An isoleucine on one of the target's helices sits amid the site considered here, with glutamates nearby and a serine-bearing strand alongside. The target is a bacterial protein containing a HicB-like antitoxin domain, of the kind found in toxin-antitoxin systems.

Target sequence: MKSYNYPVTIKILYEKEAKEAPYIAYIPEFDVSSCGKTEEIAVKNVRQALEITIEEVKRKGNLEEFLQESGISVKKSLFSFPKIIIQPFPFYL

Starting minibinder, 84 residues: SDISPRAREVVWEQLPQEKAGYGPEAQAEIGEAYERLREEARRGDPRAVERFKASVREIAARHGVPPPRRNGPALRLLEKLARL

Computed backbone of the complex, before any changes:
Amino acid sequence: MKSYNYPVTIKILYEKEAKEAPYIAYIPEFDVSSCGKTEEIAVKNVRQALEITIEEVKRKGNLEEFLQESGISVKKSLFSFPKIIIQPFPFYL
Amino acid sequence: SDISPRAREVVWEQLPQEKAGYGPEAQAEIGEAYERLREEARRGDPRAVERFKASVREIAARHGVPPPRRNGPALRLLEKLARL
Repeated sequence: MKSYNYPVTIKILYEKEAKEAPYIAYIPEFDVSSCGKTEEIAVKNVRQALEITIEEVKRKGNLEEFLQESGISVKKSLFSFPKIIIQPFPFYL
Repeated sequence: SDISPRAREVVWEQLPQEKAGYGPEAQAEIGEAYERLREEARRGDPRAVERFKASVREIAARHGVPPPRRNGPALRLLEKLARL
């Protein structure tokens, strides 16, 4: 069994109106989200949601296509990641 | 169903967490709808998720609760897994 370390982005949002699960965790690379009572719980839940998504994709034989939609190329032991850039963007209201 | 037992368990564990902020009456009604979803999904009903979504919207409207942002994360996860 091979293990790959792929960096993922986890965005944390605070949703006041969600009251008892106000922390939303979102992984944009795979369009997976979850929530929790605390930031730590939301992160745990979103990692679990991604884990089962990958497992289900593998079970159905679609892993390569799924990864390519996320910008990951897997060709005969070659593995390329998308570049992630975080930059300020001015908003003029 | 096309979704593995482990994946269904994760969705069913996370779904109640995301609805915890509703008032007690609305939350109880959502809980009843969730149990129907579990039973229908267990039997392979392809309409189970859509019925649950409709129930949640209806319950929110009756209790004057602000409508949820589109689908919550657990329902979005379930729909994503079902489409794989």

The binder meets the target mainly through its first and fourth helices, both of which touch that isoleucine, Ile52. Each round makes one mutation in the parent, meaning the best design so far. All structures and outcomes are computed rather than measured, with each effect judged by comparing predicted interfaces.

## Round 1: Val10→Ser

Binder Val10, in the first helix, rests against target Gln48 and Ile52. What does Val10→Ser do?

Result: Predicted binding is reduced, and the parent stays. The variant cannot be placed reliably, but a small polar serine probably covers Ile52 less well than valine's methyl groups do.

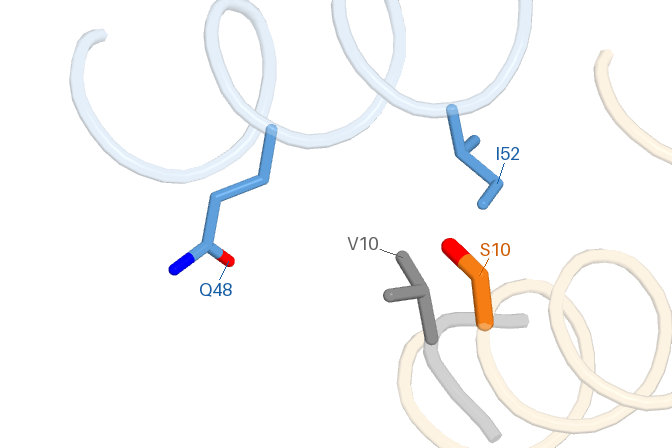
Val10→Ser near target Gln48 and Ile52, with the old side chain gray, the new one orange and target residues blue. Dashes in these pictures mark polar contacts in a single prediction; some don't hold up in repeat predictions, and the text doesn't count them.

## Round 2: Lys80→Asn

In the fourth helix, binder Lys80 hydrogen-bonds to the backbone of target Phe30 and lies against Val32. How does Lys80→Asn fare?

Result: The calculation disfavors it, and it is dropped. Its bound position is uncertain. Asparagine can donate hydrogen bonds, but may be too short to reach that backbone.

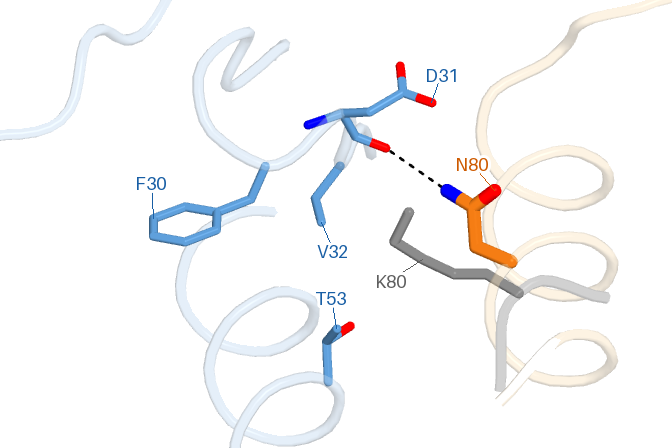
Lys80→Asn with target Phe30, Asp31, Val32 and Thr53.

## Round 3: Arg6→Pro

Binder Arg6, early in the first helix, forms salt bridges with target Glu51 and Glu55. What follows from Arg6→Pro?

Result: The mutation is predicted to impair binding and is not kept. No dependable complex emerges. Proline removes the positive charge facing an acidic patch and might also disturb the helix.

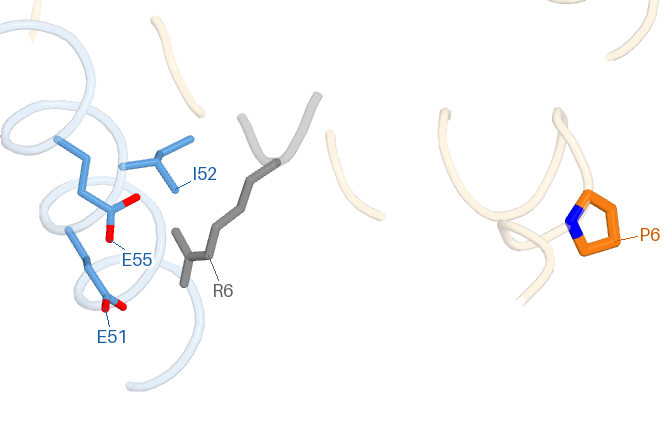
Arg6→Pro overlaid on the parent's pose, beside target Glu51, Ile52 and Glu55.

## Round 4: Asp45→Gln

Binder Asp45 lies in a loop and has no lasting contact with the target. Does Asp45→Gln matter?

Result: Predicted binding is about unchanged, so the parent is retained. That fits a position away from the interface, although the variant's placement is itself doubtful.

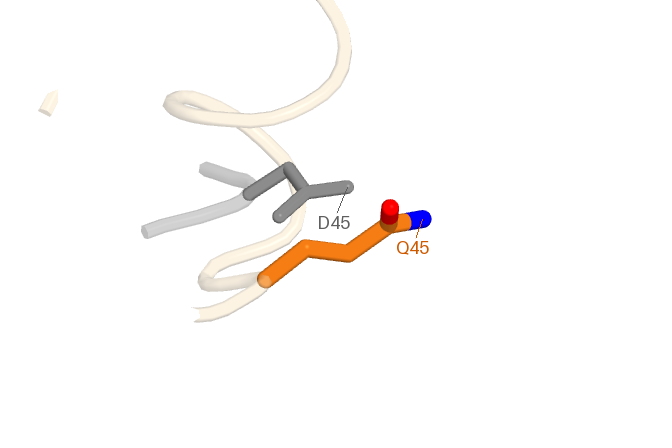
Asp45→Gln overlaid on the parent's pose, with no target residue near enough to draw.

## Round 5: Pro16→Val

Binder Pro16 sits within the first helix, without a consistent partner on the target. What is the effect of Pro16→Val?

Result: Predicted binding is greatly improved, and this variant becomes the parent. Val16 has no regular target contact either, so contacts do not explain the gain. Proline lacks the backbone NH that helical hydrogen bonding needs, and replacing it may steady the segment carrying binder Gln14 and Gln17.

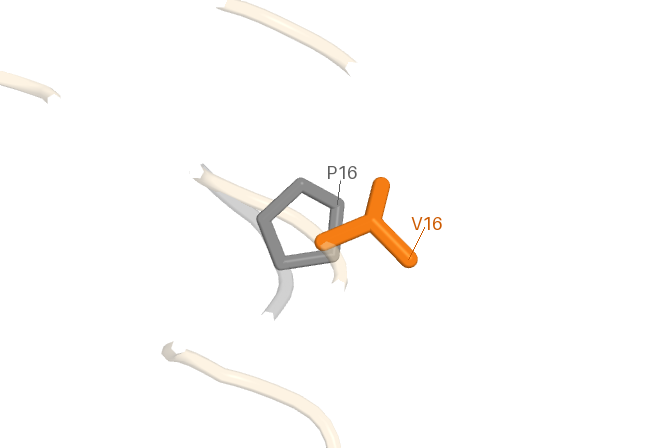
Pro16→Val, with no target residue within drawing range.

## Round 6: Ala7→Thr

Binder Ala7, in the first helix, nestles against target Glu56. How does Ala7→Thr compare?

Result: It is predicted to be severely damaging, and alanine stays. There is no trustworthy structure to inspect. Threonine's branched side chain may crowd the closely approaching helices, and it is also a poorer helix former.

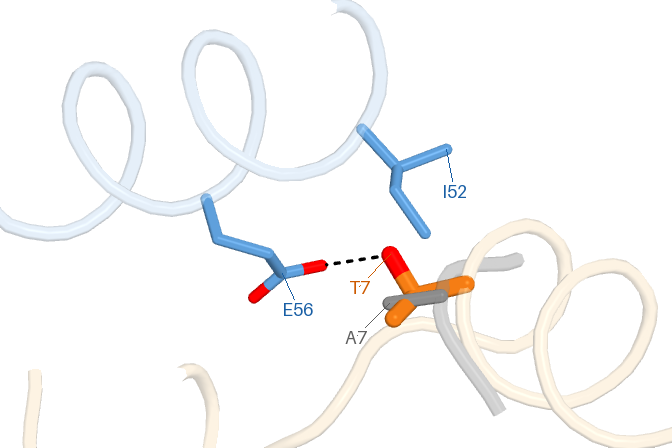
Ala7→Thr beside target Ile52 and Glu56.

## Round 7: Val10→Gly

In the present parent, binder Val10 still touches target Gln48 and Ile52. What happens with Val10→Gly?

Result: The variant underperforms badly in silico and is discarded. Its pose is unresolved. As with serine, nonpolar packing against Ile52 is presumably lost, and glycine's flexibility may loosen the helix too.

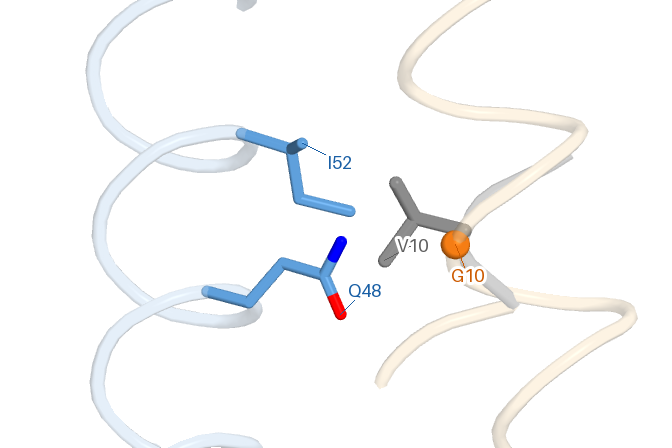
Val10→Gly superposed on the parent's pose, with target Gln48 and Ile52.

## Round 8: Lys80→Ala

Binder Lys80 keeps its hydrogen bond to the target's Phe30 backbone and its contact with Val32. What does Lys80→Ala do?

Result: Predicted binding is reduced, so lysine remains. Ala80 makes no sustained target contact, and binder Pro73 loses touch with target Ser33. Together with the asparagine result, this suggests that the position needs lysine's reach.

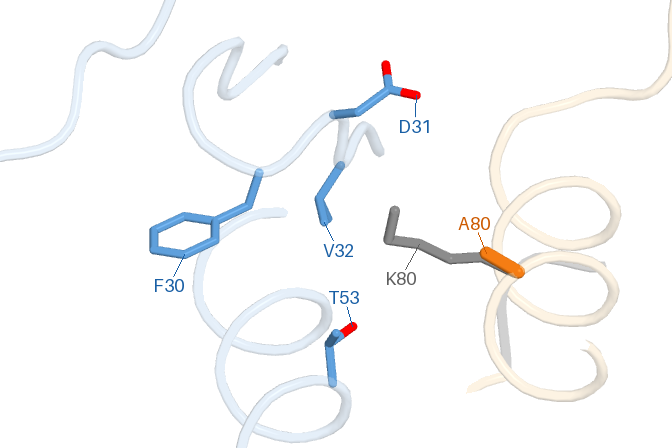
Lys80→Ala with target Phe30, Asp31, Val32 and Thr53.

## Round 9: Gln14→Thr

From the first helix, binder Gln14 hydrogen-bonds to target Ser34, Gln48 and the backbone of Asn45, and also leans on Asn45. How does Gln14→Thr fare?

Result: It is disfavored by the calculation and set aside. Thr14 only grazes target Ser34 and Cys35. Elsewhere, binder Arg6, Pro73 and Lys80 gain contacts with target Ile52, Ile24 and Asp31, respectively, while binder Ser4 and Glu18 lose their packing against target Arg59 and Cys35. Threonine seems too short to bridge the target's strand and helix.

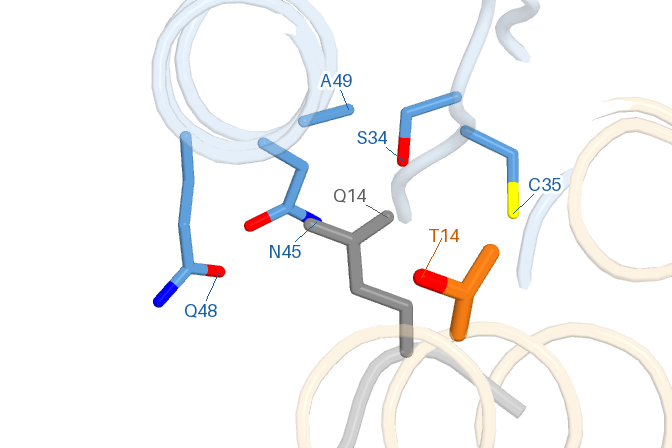
Gln14→Thr among target Ser34, Cys35, Asn45, Gln48 and Ala49.

## Round 10: Gln14→His

The parent's Gln14 again starts out linking target Ser34, Asn45 and Gln48. What about Gln14→His?

Result: This mutation is predicted to improve binding and is carried forward. His14 keeps the hydrogen bonds to target Ser34 and Gln48 and lies against Asn45 and now Ala49, though the bond to the Asn45 backbone is gone. The ring probably preserves glutamine's polar reach while filling the space more fully.

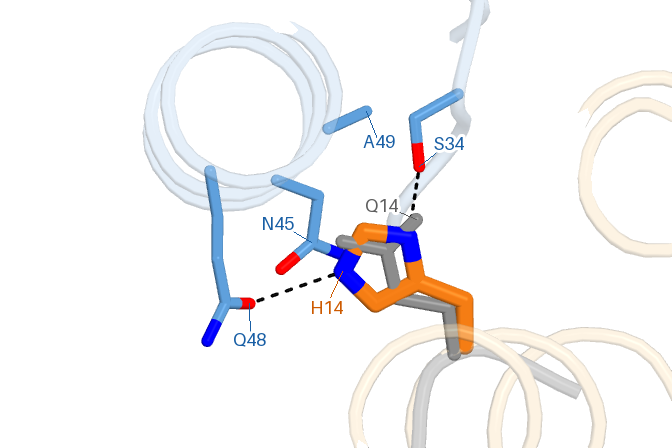
Gln14→His among target Ser34, Asn45, Gln48 and Ala49.

## Round 11: Pro68→Glu

Binder Pro68, in the loop before the fourth helix, makes no persistent target contact. What does Pro68→Glu bring?

Result: The variant outperforms the parent in silico and replaces it. Glu68 does not steadily engage the target, but neighboring Arg69 now packs against target Glu17, while binder Arg6 loses its salt bridge to target Glu51. Removing proline may let the loop present Arg69 more favorably.

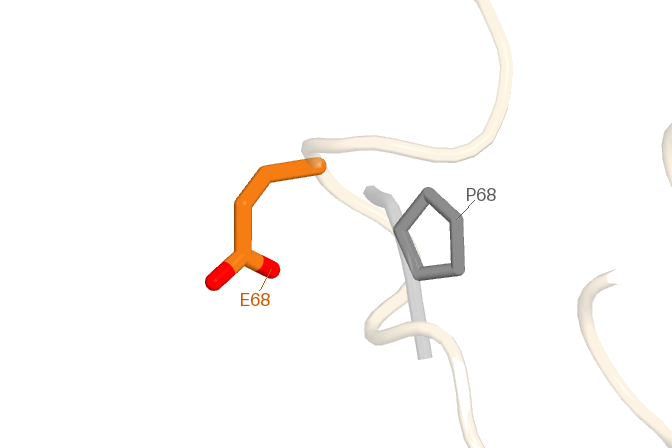
Pro68→Glu, with no target residue close enough to show.

## Round 12: Leu84→Arg

The binder's terminal Leu84 touches target Glu56, Val57 and Lys60, and its backbone hydrogen-bonds to Lys60. What is the effect of Leu84→Arg?

Result: It is predicted to be tolerated, without clear gain, and the parent stands. Arg84 contacts target Val57 and Phe66 and forms a salt bridge with Glu69. New hydrogen bonds join binder Arg76 to target Ser33, binder Lys80 to the target's Asp31 backbone, and the binder's Leu81 backbone to target Lys60. These gains apparently offset the lost leucine contacts.

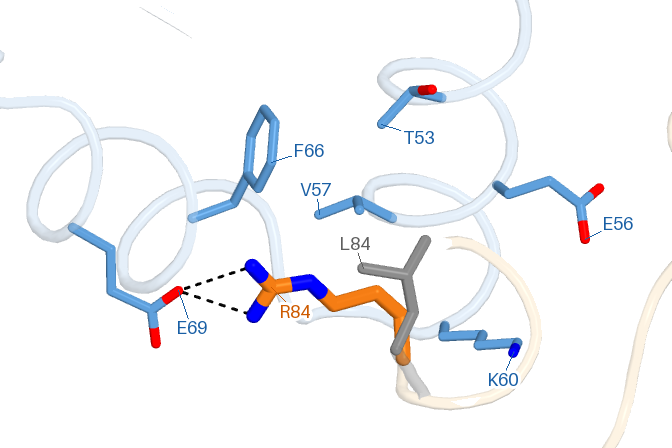
Leu84→Arg with target Thr53, Glu56, Val57, Lys60, Phe66 and Glu69.

## Round 13: His14→Thr

Binder His14 hydrogen-bonds to target Ser34 and Gln48 while resting on Asn45 and Ala49. How does His14→Thr compare?

Result: Predicted binding is sharply reduced, and histidine is kept. Thr14 merely brushes target Ser34 and Cys35, and binder Glu18 loses contact with Cys35. As in round 9, insufficient reach is the likely cause.

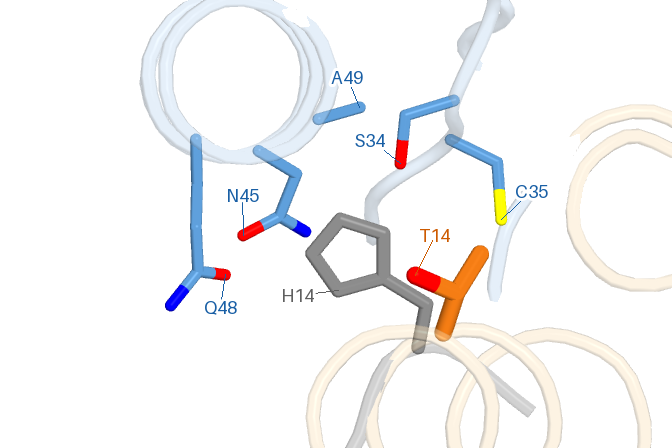
His14→Thr among target Ser34, Cys35, Asn45, Gln48 and Ala49.

## Round 14: Pro73→Leu

Binder Pro73, early in the fourth helix, sits against target Ser33 and Ser34. What happens with Pro73→Leu?

Result: The calculation strongly disfavors it, so proline stays. The binder cannot be positioned with confidence. Proline often suits the start of a helix, and its compact ring may fit against this strand where leucine cannot.

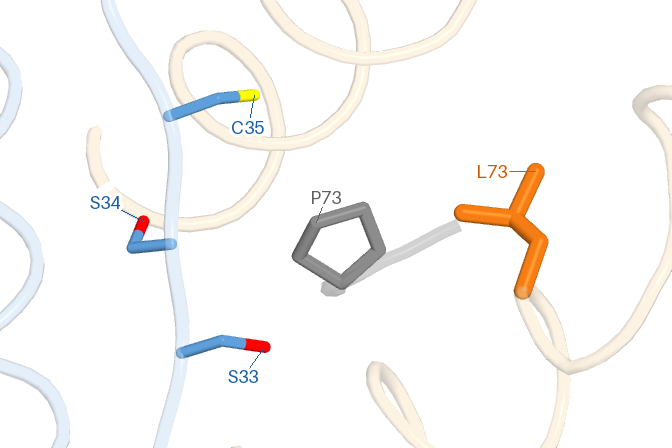
Pro73→Leu overlaid on the parent's pose, beside target Ser33, Ser34 and Cys35.

## Round 15: Pro73→Tyr

With binder Pro73 still against target Ser33 and Ser34, what does the aromatic substitution Pro73→Tyr do?

Result: It is predicted to be highly damaging and is rejected. The binder shifts on the target, leaving Tyr73 without a stable contact. Both replacements point to little room for bulk here, though loss of proline's backbone constraint could also contribute.

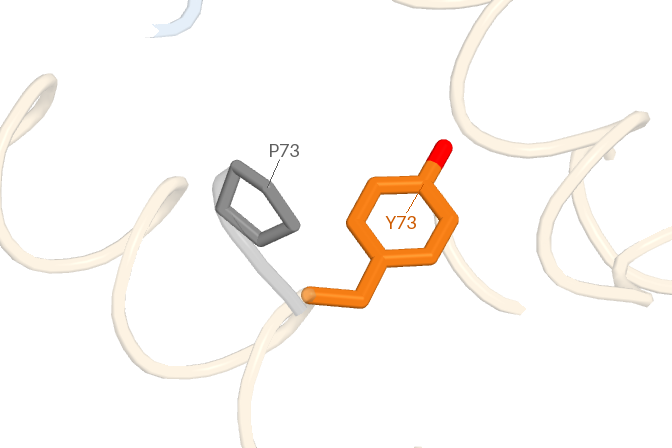
Pro73→Tyr with the parent binder overlaid on the new pose and no target residue near enough to draw.

## Round 16: His14→Ser

Binder His14 spans from target Ser34 to Asn45, Gln48 and Ala49. What follows from His14→Ser?

Result: The variant underperforms by a wide margin in silico, and the parent is unchanged. Ser14 makes only a glancing contact with target Ser34. Like threonine, it offers a hydroxyl that probably lies too near the binder's backbone to span the gap.

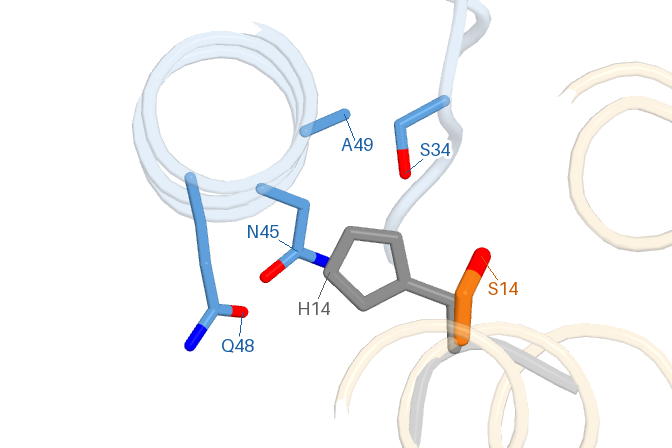
His14→Ser among target Ser34, Asn45, Gln48 and Ala49.

## Round 17: Leu81→Gln

Binder Leu81, in the fourth helix, lies against target Thr53 and Glu56. How does Leu81→Gln fare?

Result: It is predicted to impair binding and is not adopted. Gln81 touches target Ile52 and hydrogen-bonds to Thr53. Binder Arg6 regains its salt bridge to target Glu51 and binder Leu84 meets Thr53, but binder Ser4 and His14 lose packing against target Arg59 and Ala49. Partly burying a polar amide may cost more than its hydrogen bond returns.

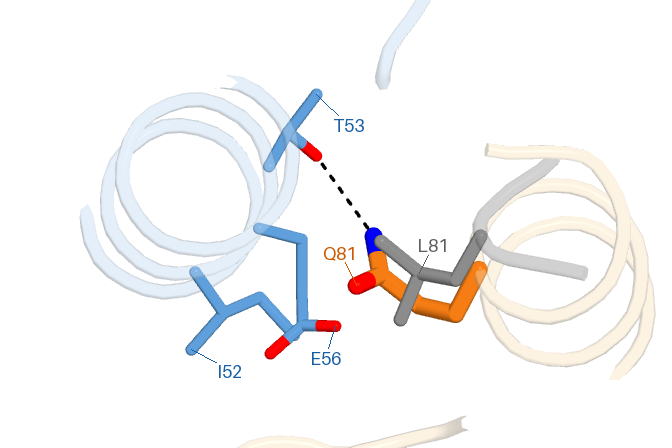
Leu81→Gln beside target Ile52, Thr53 and Glu56.

## Round 18: Leu81→Ala

Starting again from binder Leu81 against target Thr53 and Glu56, what does Leu81→Ala do?

Result: Predicted binding is essentially unchanged, and leucine is retained. The Ala81 backbone hydrogen-bonds to target Lys60. Binder Arg6 pairs with target Glu51, binder Arg76 bonds to target Ser33, and binder Leu84 trades target Glu56 and Val57 for Thr53. Leucine's bulk appears dispensable, perhaps because neighbors compensate, which suggests that polarity was glutamine's difficulty.

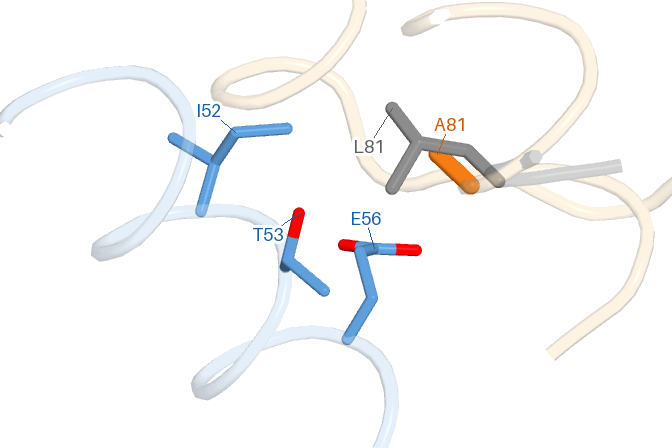
Leu81→Ala beside target Ile52, Thr53 and Glu56.

## What the target wants

The best design overall is the parent established in round 11, carrying Pro16→Val, Gln14→His and Pro68→Glu. It far outperforms the starting design in silico, and its interface is predicted with confidence.

Final sequence: SDISPRAREVVWEHLVQEKAGYGPEAQAEIGEAYERLREEARRGDPRAVERFKASVREIAARHGVPPERRNGPALRLLEKLARL

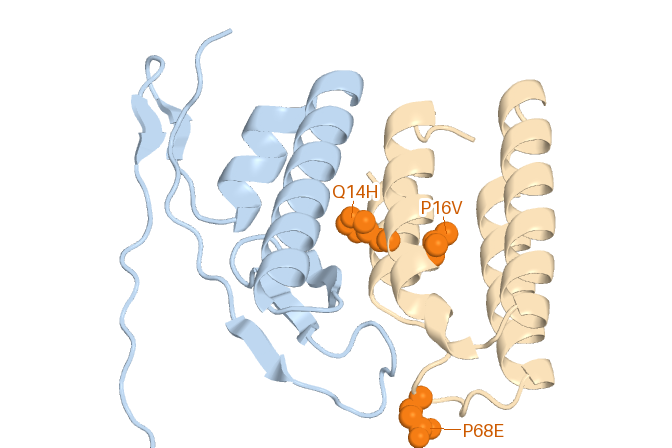
The final complex, with the target pale blue, the binder pale orange and side chains that differ from the start as orange spheres.

Along the binder's first helix, the predictions favor arginine at position 6 facing target Glu55, a small alanine at 7, and a nonpolar valine at 10 against target Ile52. Position 14 calls for a hydrogen-bonding side chain long enough to join target Ser34 and Gln48. Histidine does best among those tried, glutamine comes next, and serine and threonine are best avoided.

Along the fourth helix, the predictions favor compact Pro73 against the target's strand and long Lys80 reaching the backbone of target Phe30. They disfavor bulk at 73 and shorter side chains at 80. Position 81 accepts leucine or alanine more readily than glutamine, while 84 accommodates leucine or arginine. Other contacts, including binder Leu77 against target Ala49, go untested.

Outside the direct contacts, the calculation favors valine over proline at 16 and glutamate over proline at 68, plausibly through the way neighboring residues are presented. Each proline is therefore worth judging in its own setting, since the same predictions favor keeping the one at 73 and avoiding a new one at 6.